The starting design was an antibody Fv modelled against the largely helical surface of a DUF222 domain-containing protein from Actinoplanes. All structures and effects on binding described here were a prediction model's best guesses, plausible but never measured.

Target sequence: MSDFTVSIERLLTQVHHWEERRWSQPAGPVTRAQAVFALAQQLADLGAEAEKTPAREVPFVHAMVLPDQLRVLAADIMAAGPPPELLTRATTAVTETRSAL

Starting design: VH: EVQLLESGGGLVQPGGSLRLSCAASGFTFSDYKMSWVRQAPGKGLEWVSSILDDGSDSYYADSVKGRFTISRDNSKNTLYLQMNSLRAEDTAVYYCARKSFNPITFTLVMDVWGQGTTVTVSS VL: QAVLTQPASLSASPGASASLTCTLRSGINVGSYSIYWYQQKPGSPPQYLLRYKSDSDKQQGSGVPSRFSGSKDASANAGILLISGLQSEDEADYYCMILYSGSDVFGGGTKLTVL

Predicted complex (target, then binder):
């Protein structure tokens, strides 16, 4: 598995069973939900870059669907055949977000 | 061959304690999140608890919080469930299950289950 | 109110199709969730069949025949397991599951009888 795929696996494994109370806890100046939602938007932007399509805003539904949004966005990035430098940027975004949780 | 084998079930009185074990073989145990799922006689499946691959965090159903403790020993390829303050409603077959990650769909799924071990809480 | 509701039993003839429904509680939108399906035969642990979120986002379990498929009925707020070309070995209990509020939540199960 690529470093990106591993980083996503570790994040999803960590947050898979998080209930609302866990999502509401702080990650520095924001909530964990806000931090992970910001990551979701970063991954959507990187996916759009890899597809050479306009970036689209990720809808916020509620915190407990964030793991499913992340996995769809990660799958979209990989399906686009991303160059290695794009994968490095995506991996950094994931690992930096994870370190703040 | 990937296998999970539960043990430690038995008959216990209400208020008693029991420790279940799940021996894993045929895969790198320390790479996988693990779960306990139970099934009361004639009833459906109920998730009980899960633990991260490195044991650093664990999660519990509301029905068992404060009474059950999930743990793992990665050097022995073994998952545990310590059950305290047992009640009649804890009577069930207890399965351990491996959560596997699909690197294409990025999903976690319980793809390997043990045979189960039976816990009966009765006076 | 249960998070997932499944009919207790369903009967269908060999060679026919069976549609097993998994209805989500009012207030939980089926469109937002992957629906996982498990098969359990008597005396055996459950076995993973498939996951369905959408036609472009689904997964067949290893070795699961293509006659097993997933879908959703948005108007009924339900996931559906379709089994076509029913065979006698399809007689089993079937459970749906979603990851909801941090828990792996199962339906009550449907006993499928093939006769």

Numbering runs sequentially along each chain. Binder residues are marked HC (heavy chain) or LC (light chain), and unmarked residues belong to the target.

HC F106 lay across target T5, I8, R71, A74, A75 and M78, while both chains gathered around target H16 and H17. Salt bridges joined HC D57 to R22, HC K65 to E19, LC K53 to D68 and LC D57 to R71. Each mutant was compared with the parent, meaning the best design up to that point.

## Mutant 1: HC D57S

HC D57S was predicted to weaken affinity for the target greatly. The aspartate had formed a salt bridge with target R22, and with serine the complex could not be modelled reliably. Serine is shorter and uncharged, so loss of the charge pair was the likely cause.

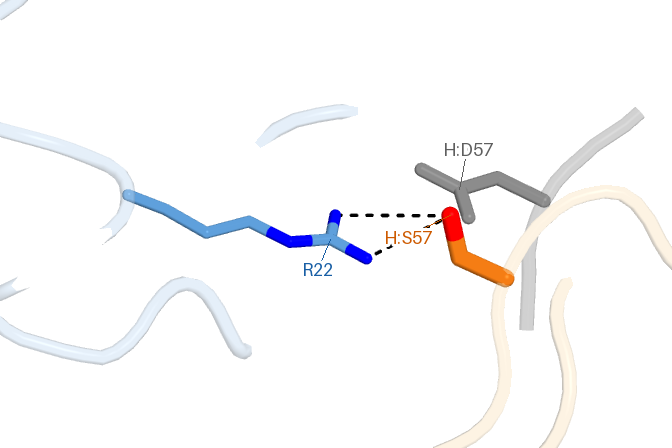
HC D57S beside target R22, with the old side chain in gray, the new one in orange and the target in blue. Each close-up shows one of several predicted models, with close polar atoms joined by dashes; only those that persist from model to model count as bonds in the text.

## Mutant 2: HC F106I

Swapping in HC F106I left a much weaker predicted binder. The phenylalanine had spanned the helical patch around target I8, A74 and M78, and the mutant found no dependable binding position. Isoleucine is also hydrophobic, but its smaller, branched side chain probably could not cover the same surface as a flat ring.

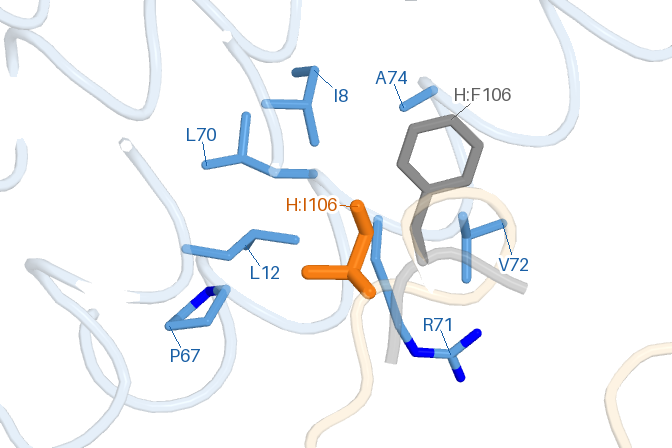
HC F106I overlaid on the parent's pose, among target residues including I8, L12, R71 and A74.

## Mutant 3: LC S103H

For LC S103H, the computed verdict was roughly neutral for binding. The serine had only grazed target H17, whereas histidine rested against E19 and hydrogen-bonded to it. HC D53 also gained a salt bridge with R10. New polar contacts may only repay the cost of displacing water, and the edit was not kept.

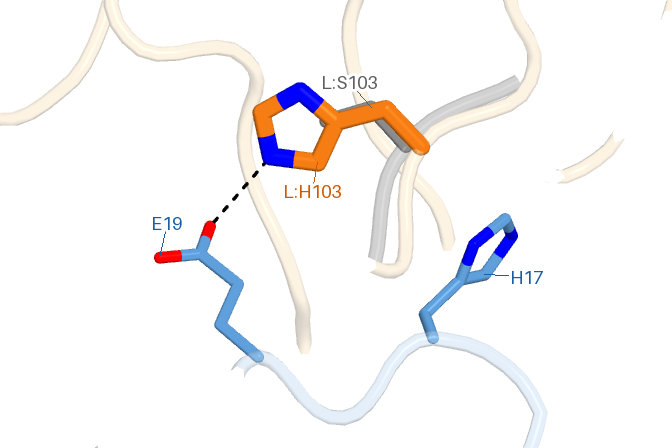
LC S103H with target H17 and E19.

## Mutant 4: LC G102S

LC G102S sharply lowered predicted affinity. The glycine backbone had hydrogen-bonded to target H17, and with serine the binder's placement became uncertain. Glycine fits tight spaces and adopts backbone angles that other residues resist, and either property could have mattered here.

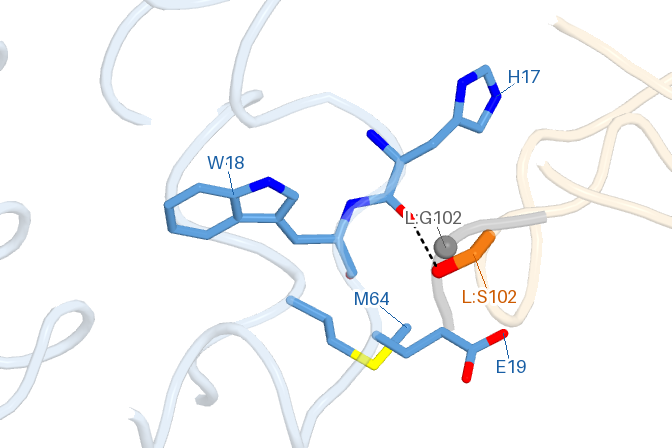
LC G102S with target H17, W18, E19 and M64.

## Mutant 5: LC G102Y

Introducing LC G102Y made the modelled binder far weaker. No trustworthy complex emerged to show what became of the backbone bond to target H17. Since a small and a large side chain both fared badly, the position seemed to need glycine itself.

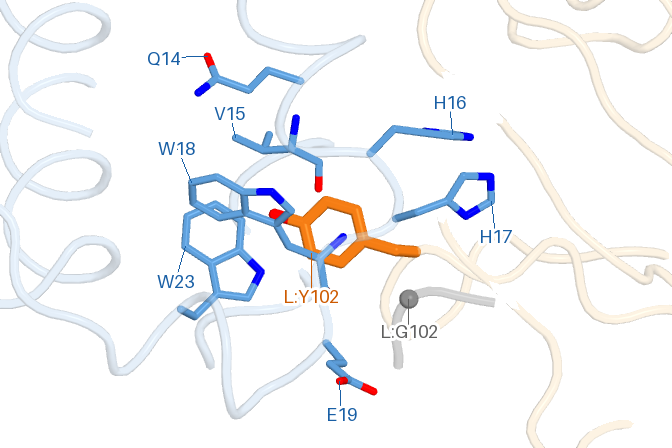
LC G102Y overlaid on the parent's pose, near target Q14 through E19 and W23.

## Mutant 6: HC S58T and LC S101G

Together, HC S58T and LC S101G were predicted to stabilize binding. HC S58 had scarcely reached target R22, but the threonine hydrogen-bonded to it through its backbone. LC position 101 stayed in marginal contact with E19 and M64. Elsewhere, HC K33 and LC D104 gained hydrogen bonds to H17 as LC G102 lost its own, and HC D53 formed a salt bridge with R10.

Branched threonine tends to restrict a backbone and glycine frees one, so the loops may have settled into a better fit. Neither edit could be credited alone, and both entered the parent.

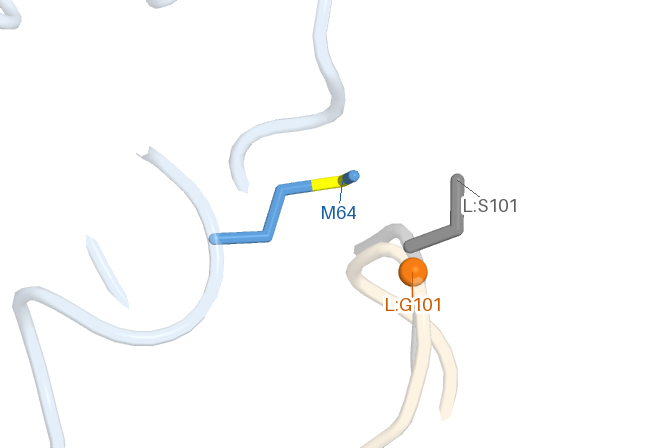
LC S101G with target M64.

## Mutant 7: HC F101M and LC R51K

HC F101M with LC R51K cut predicted affinity severely. HC F101 had rested against target M1 and E9, while LC R51 had sat near the similarly charged R71. Methionine gave up the ring and lysine kept the positive charge, so packing may have been lost without relieving any repulsion. The mutant's structure was uncertain, and the two effects could not be separated.

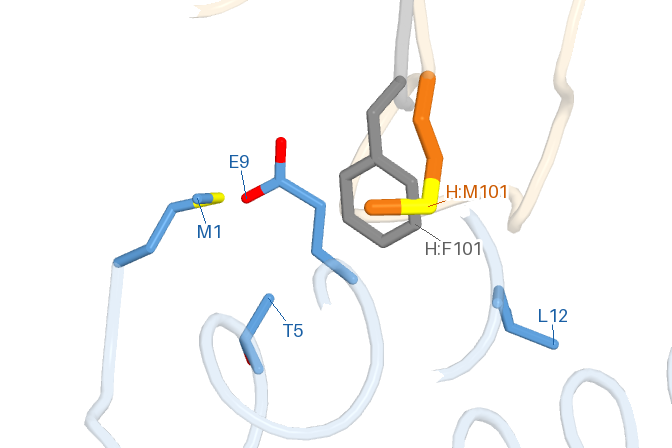
HC F101M overlaid on the parent's pose, with target M1, T5, E9 and L12.

## Mutant 8: LC S34N

Swapping in LC S34N gave a stronger predicted binder. Serine had hydrogen-bonded to target R71, and asparagine bonded to both R71 and D68. Its longer amide side chain offers a separate donor and acceptor, which probably suited this neighboring acid and base. The gain came despite loss of the salt bridge between HC D53 and R10, and the edit was carried forward.

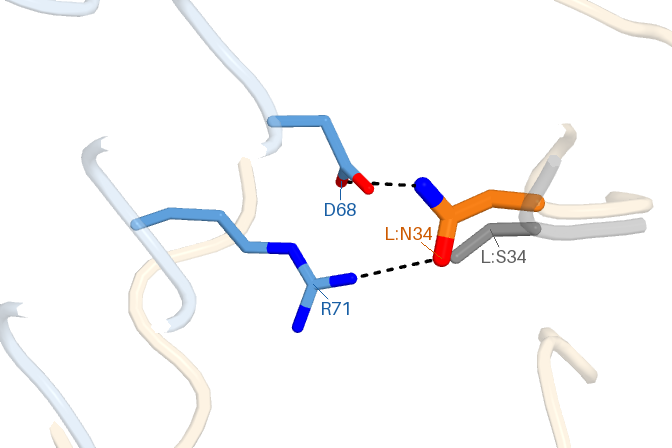
LC S34N with target D68 and R71.

## Mutant 9: HC F101K and LC D104N

The computed verdict on HC F101K plus LC D104N was strongly destabilizing for binding. In the parent, HC F101 lay against target M1, T5 and E9, and LC D104 touched and hydrogen-bonded to H17. Lysine could in principle pair with E9, but no convincing complex formed. Both mutants lacking this ring had fared badly, which suggested that it mattered, although each carried a second edit.

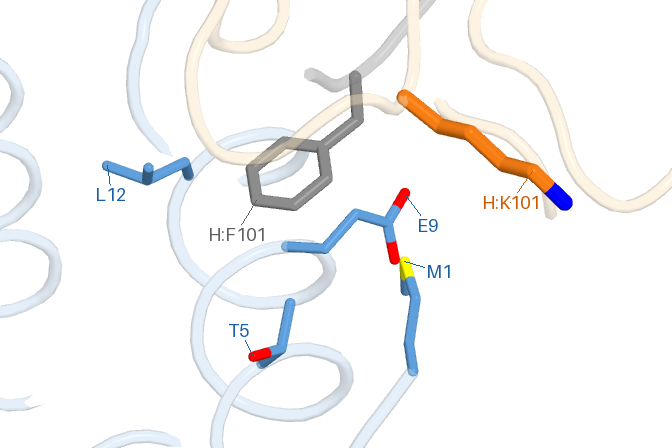
HC F101K overlaid on the parent's pose, with target M1, T5, E9 and L12.

## Mutant 10: LC D57N

LC D57N was predicted to reduce affinity steeply. The aspartate had formed a salt bridge with target R71, and without it the binder could not be placed with confidence. Asparagine keeps nearly the same shape, which pointed to the negative charge as the important feature.

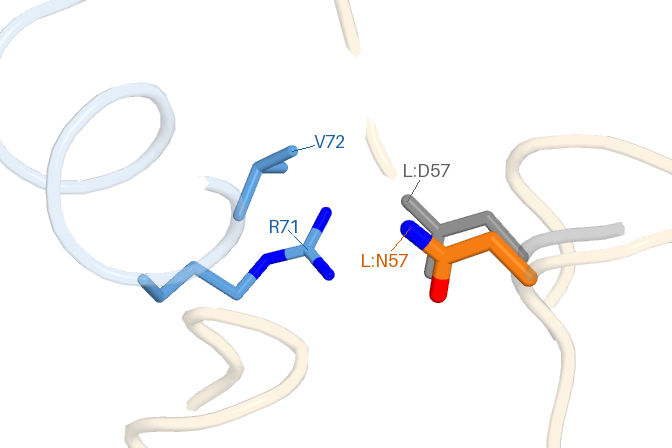
LC D57N overlaid on the parent's pose, with target R71 and V72.

## Mutant 11: HC V109T

With HC V109T, the design was expected to bind far more weakly. The valine had made no consistent contact with the target and the mutant gave no reliable complex, so contacts did not explain the result. A polar hydroxyl in place of a methyl group may have disturbed the support for HC CDR3.

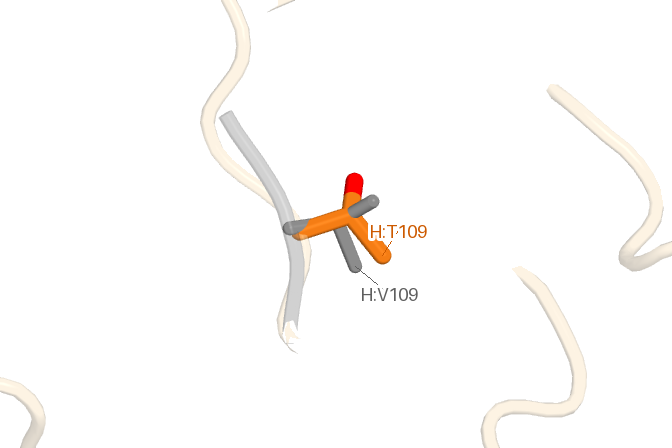
HC V109T overlaid on the parent's pose, with no target residue close enough to draw.

## Mutant 12: LC K53H

LC K53H came out as strongly destabilizing for modelled binding. Lysine had formed a salt bridge with target D68 while sitting near the positive R71. Histidine, shorter and mostly neutral, avoided that repulsion but made only a hydrogen bond to D68. Packing was also lost between HC Y59 and W18, HC F101 and T5, and HC L108 and L12. The salt bridge apparently outweighed the repulsion and may have helped seat the whole Fv.

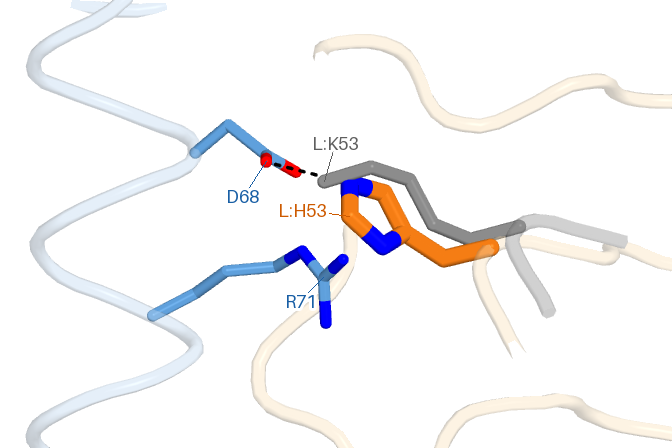
LC K53H with target D68 and R71.

## Mutant 13: HC K33Q and LC L99T

HC K33Q with LC L99T greatly weakened predicted affinity. HC K33 had lain against target T13, H16 and H17, hydrogen-bonding to both histidines and the T13 backbone, while LC L99 had pressed on H16. The mutant had no well-defined binding position. Reduced nonpolar cover around H16 was a plausible cause, though neither edit was tested alone.

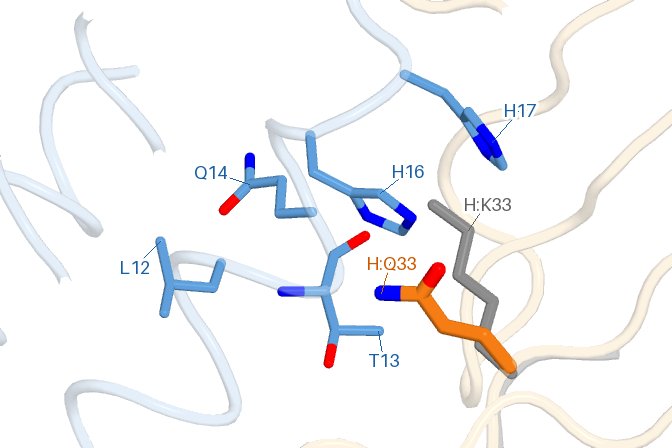
HC K33Q overlaid on the parent's pose, near target residues including T13, H16 and H17.

## Mutant 14: HC D57S and HC I104M

Swapping in HC D57S and HC I104M left a far weaker predicted binder, with no credible bound structure. HC D57 had paired with target R22, whereas HC I104 had only brushed A75. The serine edit had already been damaging alone, so the missing salt bridge probably accounted for this result too.

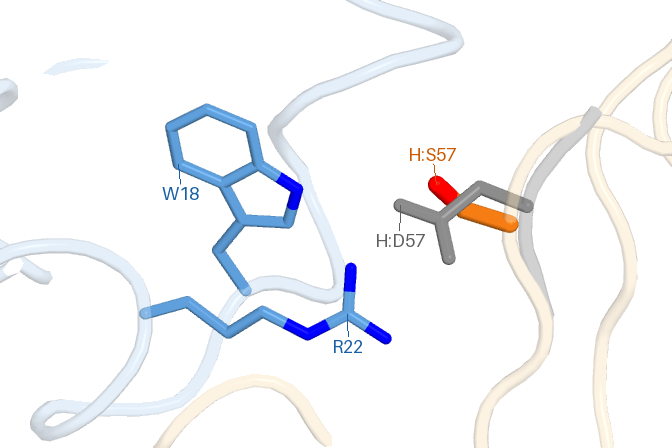
HC D57S overlaid on the parent's pose, with target W18 and R22.

## Mutant 15: LC D57M

For LC D57M, the prediction was a large destabilization of binding. Methionine could not reproduce the salt bridge to target R71, and the modelled complex was unreliable. With a polar and a hydrophobic replacement both disfavored, the case for a negative charge here grew stronger.

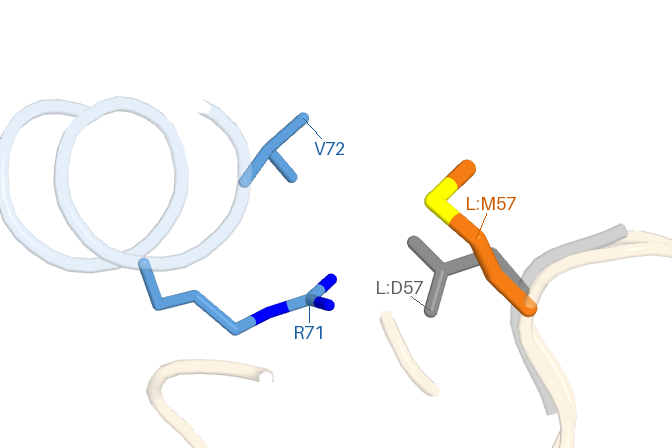
LC D57M overlaid on the parent's pose, with target R71 and V72.

## Mutant 16: HC K33L

HC K33L improved predicted affinity and was kept. Leucine gave up the lysine's hydrogen bonds but still nestled against target T13, H16 and H17. HC S50 gained packing against H17, and LC G102 recovered its backbone bond to that residue. Meanwhile LC D104 lost its bond to H17, and HC L108 lost its packing against L12.

Leucine probably supplied the useful nonpolar contact without the cost of burying a charge. That reading also fitted the poor showing of polar glutamine here, although LC L99T had accompanied it.

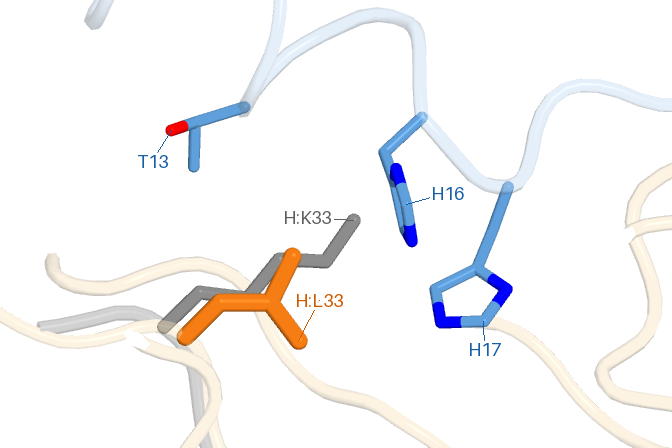
HC K33L with target T13, H16 and H17.

## The resulting design

The best design carried HC K33L, HC S58T, LC S34N and LC S101G. It was predicted to bind far better than the starting design, and its interface was modelled with confidence.

Final design: VH: EVQLLESGGGLVQPGGSLRLSCAASGFTFSDYLMSWVRQAPGKGLEWVSSILDDGSDTYYADSVKGRFTISRDNSKNTLYLQMNSLRAEDTAVYYCARKSFNPITFTLVMDVWGQGTTVTVSS VL: QAVLTQPASLSASPGASASLTCTLRSGINVGSYNIYWYQQKPGSPPQYLLRYKSDSDKQQGSGVPSRFSGSKDASANAGILLISGLQSEDEADYYCMILYGGSDVFGGGTKLTVL

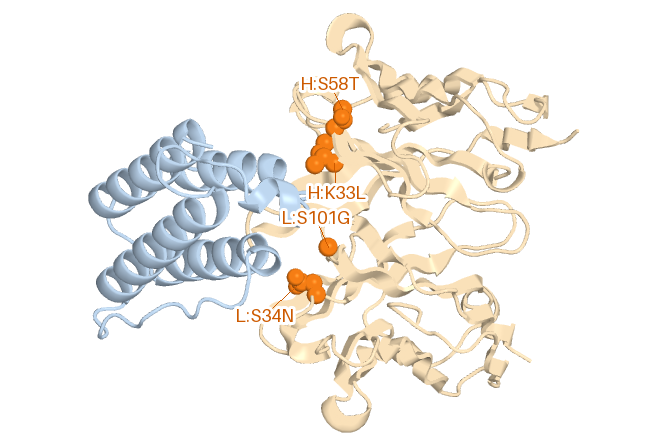
The whole final complex, with the target in pale blue, the binder in pale orange and side chains that differ from the start as orange spheres.

Against this target, the predictions favored complementary charges: aspartate at HC 57 for target R22, aspartate at LC 57 for R71, and lysine at LC 53 for D68. Asparagine at LC 34 added a link to both D68 and R71. They also favored an aromatic ring at HC 106 across the helical patch, and probably another at HC 101. Around target H16 and H17, they preferred leucine at HC 33 and glycine at LC 102, with HC S50 and HC K99 supplying side-chain hydrogen bonds. HC T58 and LC G101 were supported only as a pair.

The edits to avoid, by the same predictions, were those that neutralized one of these salt bridges, shrank HC F106, put a side chain on LC G102 or made HC V109 polar. Extra polar contacts alone were a poor guide, since a new bond to target E19 brought no clear benefit, while trading the hydrogen bonds of HC K33 for nonpolar packing improved predicted binding.